# Changing a nanobody against a molybdopterin synthase subunit

The target was the molybdopterin synthase sulfur carrier subunit from the Terrabacteria group.

Target sequence: MVTLRLFASVREIAGQNQIDFHAQTVGEVIQLAVEKFGTDFASILPVCRIWVNGNPAHEDDEVFDGDEVAILPPVSGGA

Starting nanobody, numbered sequentially along the chain: QVQLQESGGGLVQAGGSLRLSCAASGNTRILVNMGWYRQAPGKEREFVAAISRAGNTLYADSVKGRFTISRDNAKNTVYLQMNSLKPEDTAVYYCASLGSNYWGQGTQVTVSS

The predicted pose of the binder on its target:
């Protein structure tokens, strides 16, 4: 199981701060998250940063059991 | 490094159809989840459709049933078939990677009444 961690506005859109997926790559985690969380999630995703275990990642990077994938939105000031 | 180039935009009458293409070049192996976004004048950019490398799709409600996203992995190209076009679909359409923050430069679609 790979854990996807969701922060700030991404967490609010998803309605939860984490979810576990069976996945072999970062790209598969993203595919499953888009299917699970829908169009509002897809709208913000391209401006987010993707990390694996605290390091920047690409979609073709492999993931293994116990890995943590993080989706980090850009921080913008509130109104 | 990845380059995305949209094509197929233009002027069309309401009820008409257009097919957009997004050709990818460079290090395309990192392009797994691809999508189309659009931005009308004075509006924020909005999600239109997404497709995974495996072919799973997602559509915004406003286009569901009228637009079809597809891809040809051998050609590194993503398509958007737009049918039953409405003036409200007028926008610049952008191809983007969902997980890698690569964007094309956009192609204009103008739907006249």
């Amino acid at each position: 199981m790979v854990t996807l961690r969701l922060f700030a506005s991404v967490r609010e859109i998803a309605g939860q701060n984490q979810i576990d997926f069976h996945a072999q790559t970062v790209g598969e985690v993203i595919q499953l998250a888009v299917e699970k969380f829908g169009t509002d999630f897809a709208s913000i995703l391209p401006v987010c940063r993707i990390w694996v275990n605290g390091n920047p990642a690409h979609e073709d990077d492999e993931v293994f059991d116990g890995d943590e994938v993080a989706i980090l939105p850009p921080v913008s000031g509130g109104a | 490094q990845v380059q995305l180039q949209e094509s197929g935009g233009g002027l069309v009458q309401a009820g008409g159809s257009l097919r957009l293409s997004c050709a990818a070049s460079g290090n395309t192996r990192i392009l797994v989840n691809m999508g189309w976004y659009r931005q009308a004048p004075g509006k924020e950019r909005e999600f239109v459709a997404a497709i995974s490398r495996a072919g799973n799709t997602l559509y915004a409600d406003s286009v569901k049933g009228r637009f079809t996203i597809s891809r040809d992995n051998a050609k590194n190209t993503v398509y958007l078939q737009m049918n039953s076009l409405k003036p409200e679909d007028t926008a610049v359409y952008y191809c983007a990677s969902l997980g890698s923050n690569y964007w094309g430069q956009g192609t204009q679609v103008t739907v006249s009444s």

All structures and binding outcomes here were computed predictions rather than laboratory measurements.

## CDR2 and the target's helical face

Round 1 made the change Tyr59Leu in the binder's CDR2, where the tyrosine only grazed target Thr39. Predicted binding was about the same, so the starting nanobody remained the working design. Leucine stayed just as peripheral, which probably explained the indifference.

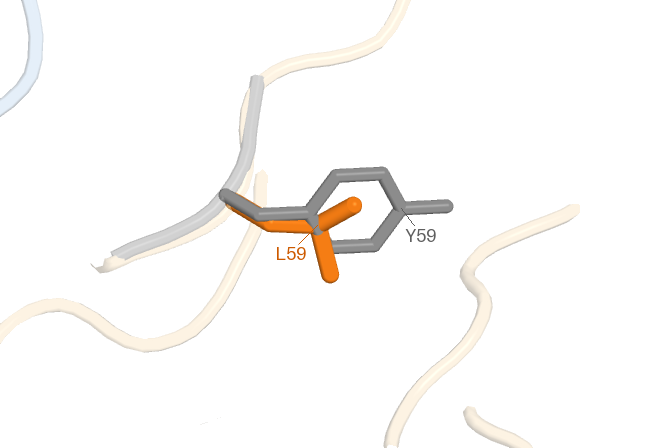
The Tyr59Leu site, with the old side chain gray and the new one orange; target residues, otherwise blue, are too distant to appear. These views use one predicted model apiece and draw its polar contacts as dashes; some don't hold up in repeat predictions, and the text doesn't count them.

Round 2 combined Ser52Ile+Leu58Arg. The serine had hydrogen-bonded to target Gln31, while the leucine lay against target Val34, Gly38 and Thr39. The pair was predicted to bind far more weakly and was dropped. No reliable arrangement of the complex emerged. Losing a hydroxyl or burying a charge could each have been costly, but their effects could not be separated.

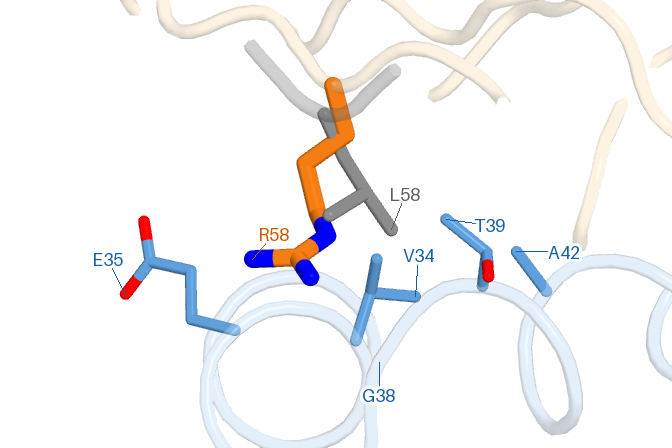
Leu58Arg beside target Val34, Glu35, Gly38, Thr39 and Ala42.

## CDR1 and CDR2 side by side

Round 3 tried Asn33His in CDR1. The asparagine had hydrogen-bonded to the target's Gly27 backbone and Glu59, and rested against its Ile30 and Gln31. Expected binding was essentially unchanged, and asparagine stayed. Histidine touched the same four residues and hydrogen-bonded to Gln31 and Glu59, while binder Ser52 lost its hold on Gln31. Gains and losses may have cancelled.

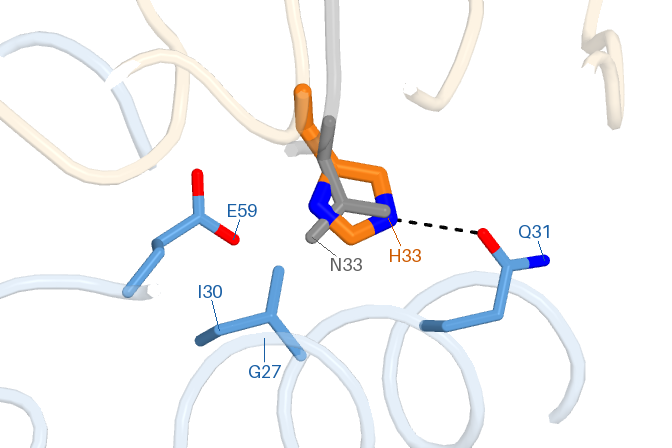
Asn33His among target Gly27, Ile30, Gln31 and Glu59.

Round 4 introduced Ile30Arg in CDR1, where isoleucine had leaned on target His58. This variant was predicted to bind more tightly and became the working design. Arginine kept that contact and added a salt bridge to target Asp60, suggesting that this acidic loop rewarded a polar partner.

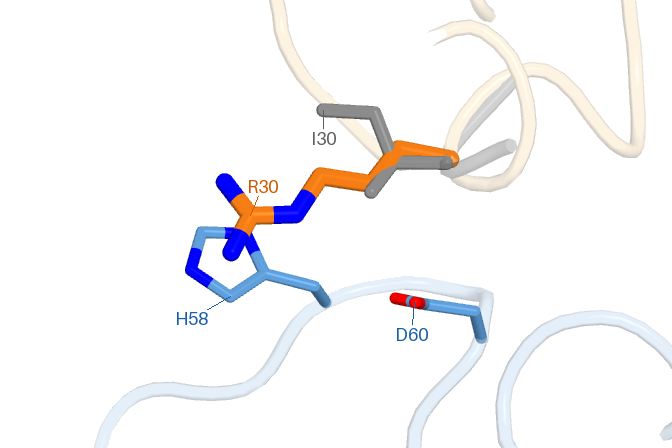
Ile30Arg with target His58 and Asp60.

In round 5, Ser52Thr replaced the CDR2 serine that touched and hydrogen-bonded to target Gln31. The result was expected to be a stronger binder and was carried forward. Threonine nestled against target Gln31, Val34 and Glu35, hydrogen-bonding to Glu35. Binder Arg53 gained a salt bridge to target Glu28 and a hydrogen bond to Gln31, although binder Leu98 left target Leu45. Threonine's extra methyl group probably improved the fit while its hydroxyl remained available for bonding.

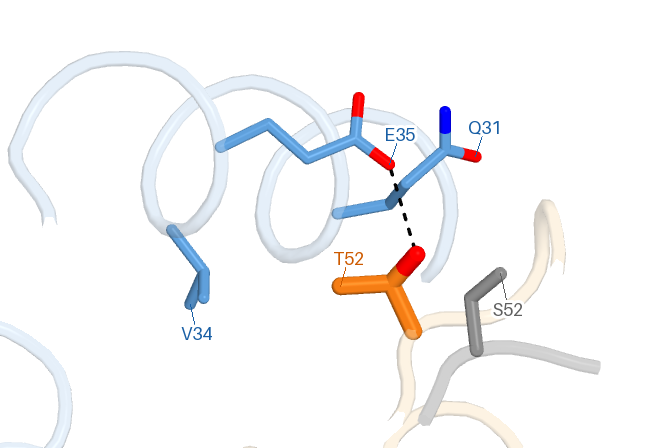
Ser52Thr against target Gln31, Val34 and Glu35.

Round 6 made Asn33Ile, replacing the amide that linked the target's Gly27 backbone and Glu59. A far weaker binder was predicted, and the change was discarded. The complex could not be modelled with confidence, but an isoleucine side chain cannot supply either hydrogen bond, a plausible cause.

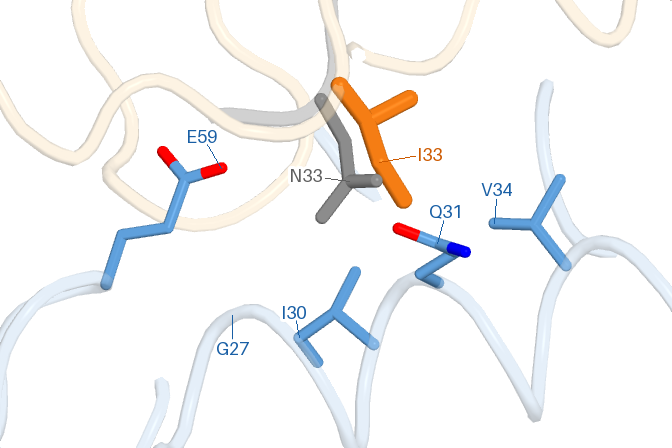
Asn33Ile with target Gly27, Ile30, Gln31, Val34 and Glu59.

## CDR3 and the neighbouring loops

Round 7 tested Ala54Arg+Ser100Thr. The CDR2 alanine had touched target Gln31, and the CDR3 serine had hydrogen-bonded to target Glu59. The variant was predicted to bind more weakly, so neither change was kept. Arg54 retained the Gln31 contact and added a hydrogen bond through its backbone. Thr100 met target His58 instead of Glu59, and binder Arg30 lost its salt bridge. Disturbed contacts with that target loop may have been responsible, though neither change was tested alone.

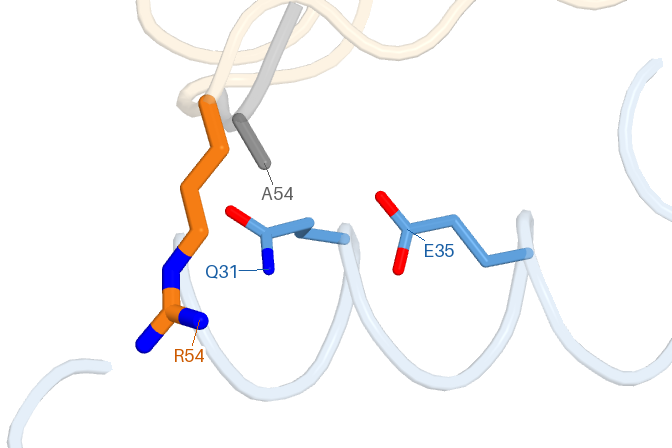
Ala54Arg near target Gln31 and Glu35.

Round 8 brought Arg53Lys+Leu58Val to CDR2. The arginine had engaged target Glu28 and Gln31, and the leucine had covered target Val34, Gly38 and Thr39. Expected to be a much weaker binder, this variant was set aside. Lysine found no lasting partner, valine reached only Val34, and binder Asn33 and Thr52 also lost contacts. Both changes preserved chemical class, so reach and shape apparently mattered at one or both positions.

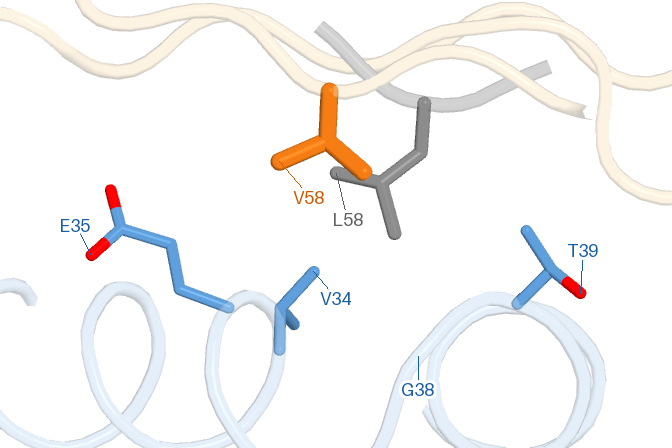
Leu58Val beside target Val34, Glu35, Gly38 and Thr39.

In round 9, Leu98Tyr altered a CDR3 residue that by then rested on target Val34. The design was predicted to bind far more weakly, and leucine was retained. Tyrosine reached target Ile30, Leu45 and Pro46, but binder Asn33 parted from target Ile30, and binder Thr52 from target Glu35. The larger ring may have made its own contacts by pushing more valuable ones apart.

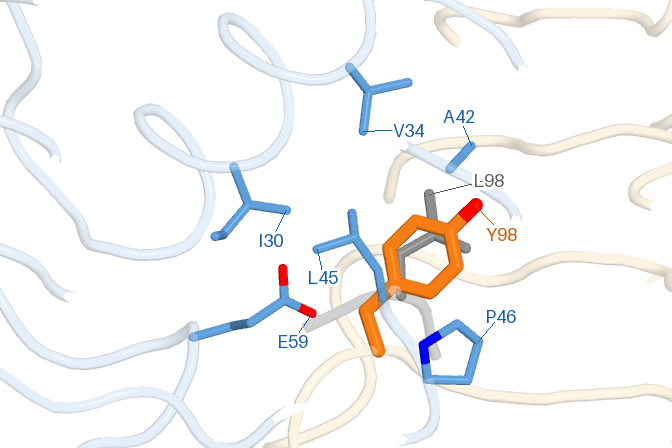
Leu98Tyr among target Ile30, Val34, Ala42, Leu45, Pro46 and Glu59.

Round 10 tried Asn33Arg at the CDR1 position bridging target Gly27 and Glu59. Predicted binding was much weaker, leaving the working design as it was. There was no dependable model of the new contacts. Arginine can pair with glutamate, but it was probably too long for a site that accommodated asparagine and histidine.

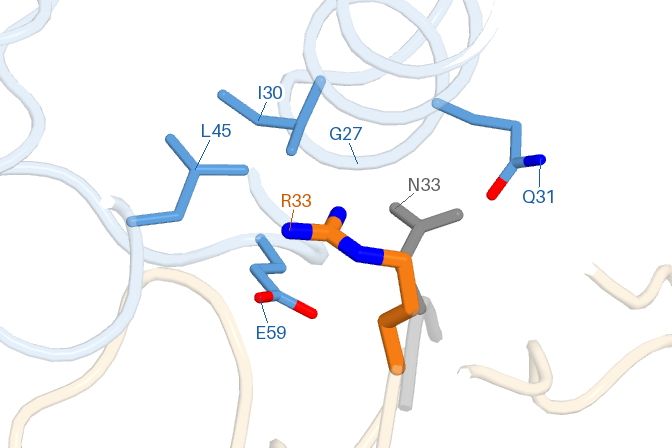
Asn33Arg with target Gly27, Ile30, Gln31, Leu45 and Glu59.

## Around the target's His58 to Asp61 loop

Round 11 made Ser97Pro in CDR3, where serine merely brushed target Pro46 and Glu59. The variant was expected to be a far weaker binder and was dropped. Proline made no consistent target contact, while binder Arg30 lost target His58 and Asp60, and binder Val32 lost target Gly27. Proline restricts the backbone and lacks an amide hydrogen, so it may have distorted CDR3 and displaced CDR1.

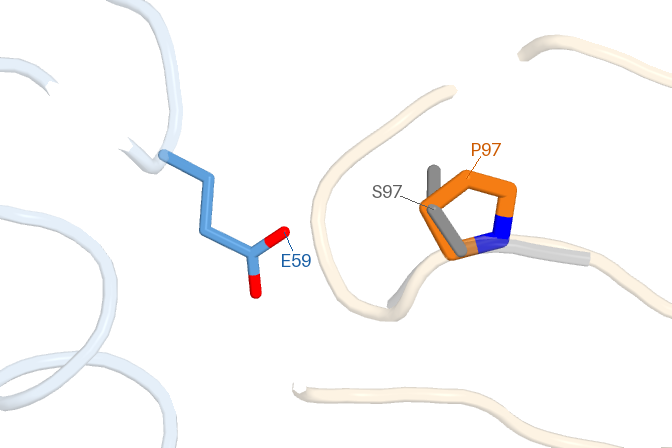
Ser97Pro near target Glu59.

Round 12 replaced the same lightly contacting serine through Ser97Arg. This design was predicted to bind more weakly and was not kept. Arginine formed a salt bridge with target Glu59, yet the same CDR1 contacts disappeared as with proline. The new charge pair apparently did not repay the disruption next door.

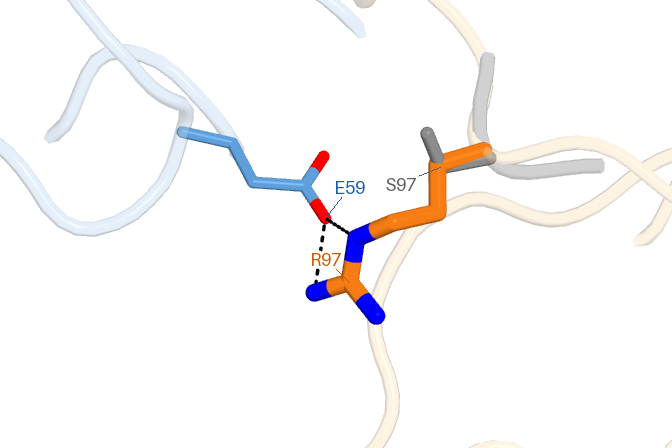
Ser97Arg with target Glu59.

In round 13, Ser100Ala removed the CDR3 hydroxyl that hydrogen-bonded to target Glu59. Predicted binding hardly moved, and serine stayed. Alanine only skimmed target Pro46, but binder Ser97 picked up a hydrogen bond to Glu59, perhaps compensating for the loss.

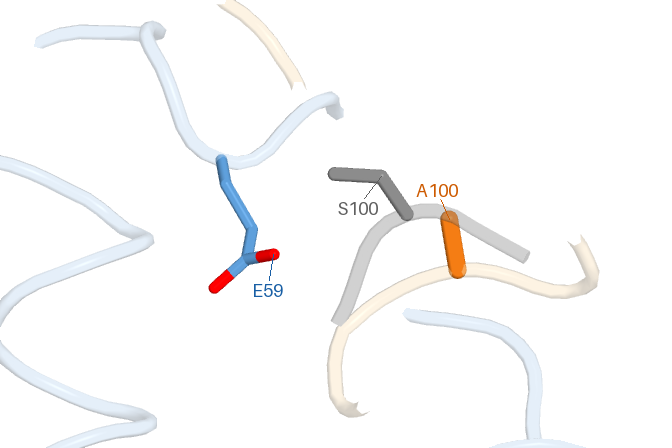
Ser100Ala beside target Glu59.

Round 14 combined Arg30Asp+Val32Ala in CDR1. The arginine had touched target His58 and paired with Asp60, while the valine lay against target Gly27 and Glu59. The pair was predicted to bind more tightly and entered the working design. Asp30 hydrogen-bonded to the target's His58 and Glu59 backbone, and the backbones of binder Leu31 and Ala32 both bonded to Glu59. Binder Arg29 gained contact with target His58 and a salt bridge to Asp61. Smaller side chains may have let the two loops settle closer, although neither change could be credited individually.

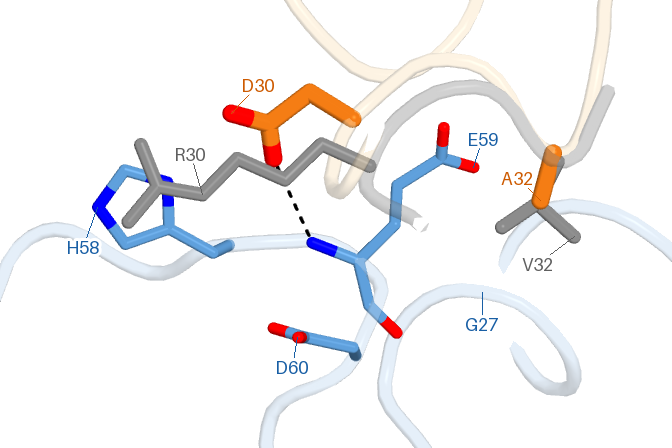
Arg30Asp+Val32Ala with target Gly27, His58, Glu59 and Asp60.

Round 15 tested Asp30Tyr+Tyr59Gln. The aspartate had hydrogen-bonded to target His58 and Glu59, whereas the CDR2 tyrosine scarcely reached target Thr39. A weaker binder was expected, so both changes were discarded. Tyr30 lay against target His58 and Asp60 without those hydrogen bonds, and binder Arg29 and Leu31 lost their recent gains. Binder Gln59 remained peripheral, making position 30 the likelier, though unproven, cause.

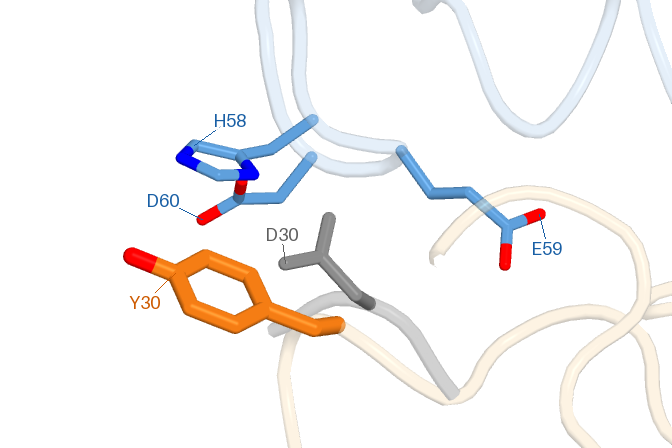
Asp30Tyr against target His58, Glu59 and Asp60.

## CDR3 near target Pro46 and Ile50

Round 16 made Ser97Thr, where serine had only a glancing contact with target Pro46. The variant was predicted to bind more weakly and was left behind. Threonine was equally distant. Binder Gly99 gained a backbone hydrogen bond to target Glu59, but binder Leu31 lost its own, and binder Arg29 left target His58. Even one added methyl group seemed to unsettle CDR1.

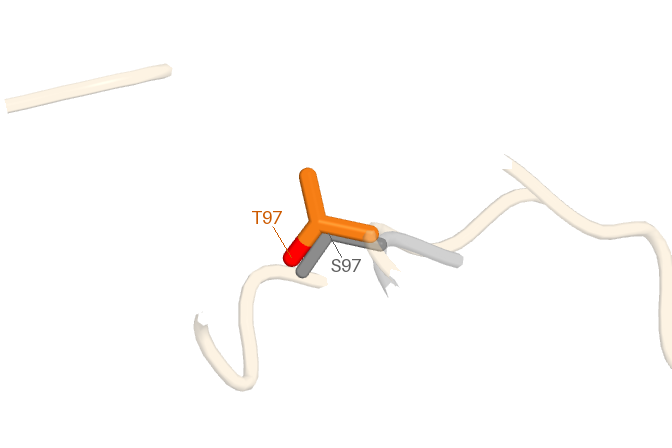
Ser97Thr, with no target residue near enough to draw.

Round 17 introduced Gly99His at a CDR3 glycine lying just within reach of target Ile30, Ile50 and Glu59. This was expected to be a weaker binder, and glycine remained. Histidine pressed against both target isoleucines, while binder Tyr37 lost target Ser43. These contacts did not clearly explain the outcome; the loop may have needed glycine's flexibility.

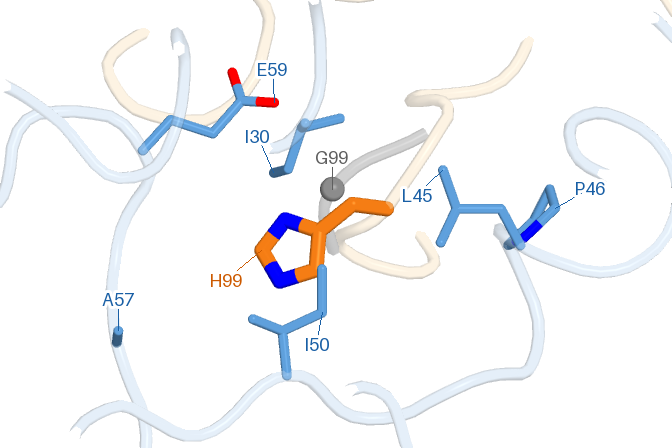
Gly99His among target Ile30, Leu45, Pro46, Ile50, Ala57 and Glu59.

## The whole interface

The best design carried Ile30Asp+Val32Ala+Ser52Thr and was predicted to bind far more tightly than the starting nanobody, with a confidently modelled interface.

Final sequence: QVQLQESGGGLVQAGGSLRLSCAASGNTRDLANMGWYRQAPGKEREFVAAITRAGNTLYADSVKGRFTISRDNAKNTVYLQMNSLKPEDTAVYYCASLGSNYWGQGTQVTVSS

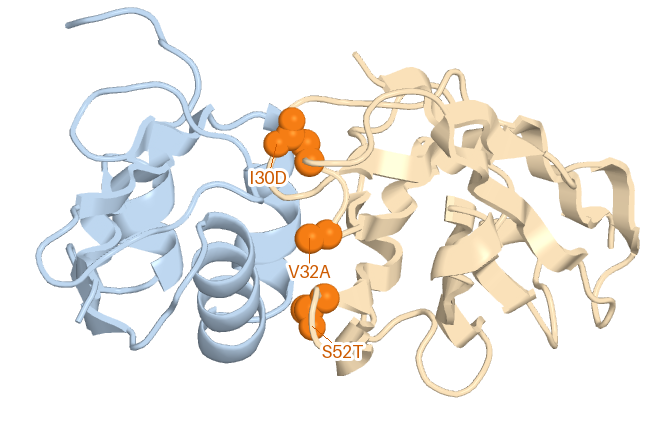
The final complex, with the target pale blue, the binder pale orange and side chains that differ from the start as orange spheres.

The predictions favored a polar CDR1 against the target's His58 to Asp61 loop. Binder Arg29 supplied salt bridges, and the combination of Asp30 and a small Ala32 came with side-chain and backbone hydrogen bonds. Binder position 33 suited a compact hydrogen-bonding residue, either asparagine or histidine.

Along the target's helices, the favored binder had a small hydroxyl-bearing Thr52, with Arg53 and Asn56 providing further hydrogen bonds and Leu58 and Leu98 providing nonpolar contact. Its framework aromatics Tyr37, Phe47 and Trp103 covered target Thr39 to Pro46, though they, like Arg29 and Asn56, were never varied.

The predictions disfavored isoleucine or arginine at binder position 33, both pairs of changes that replaced Leu58, and every larger or more rigid residue tried at Ser97, Leu98 and Gly99. They favored keeping CDR3 compact, since its added contacts repeatedly came with losses elsewhere.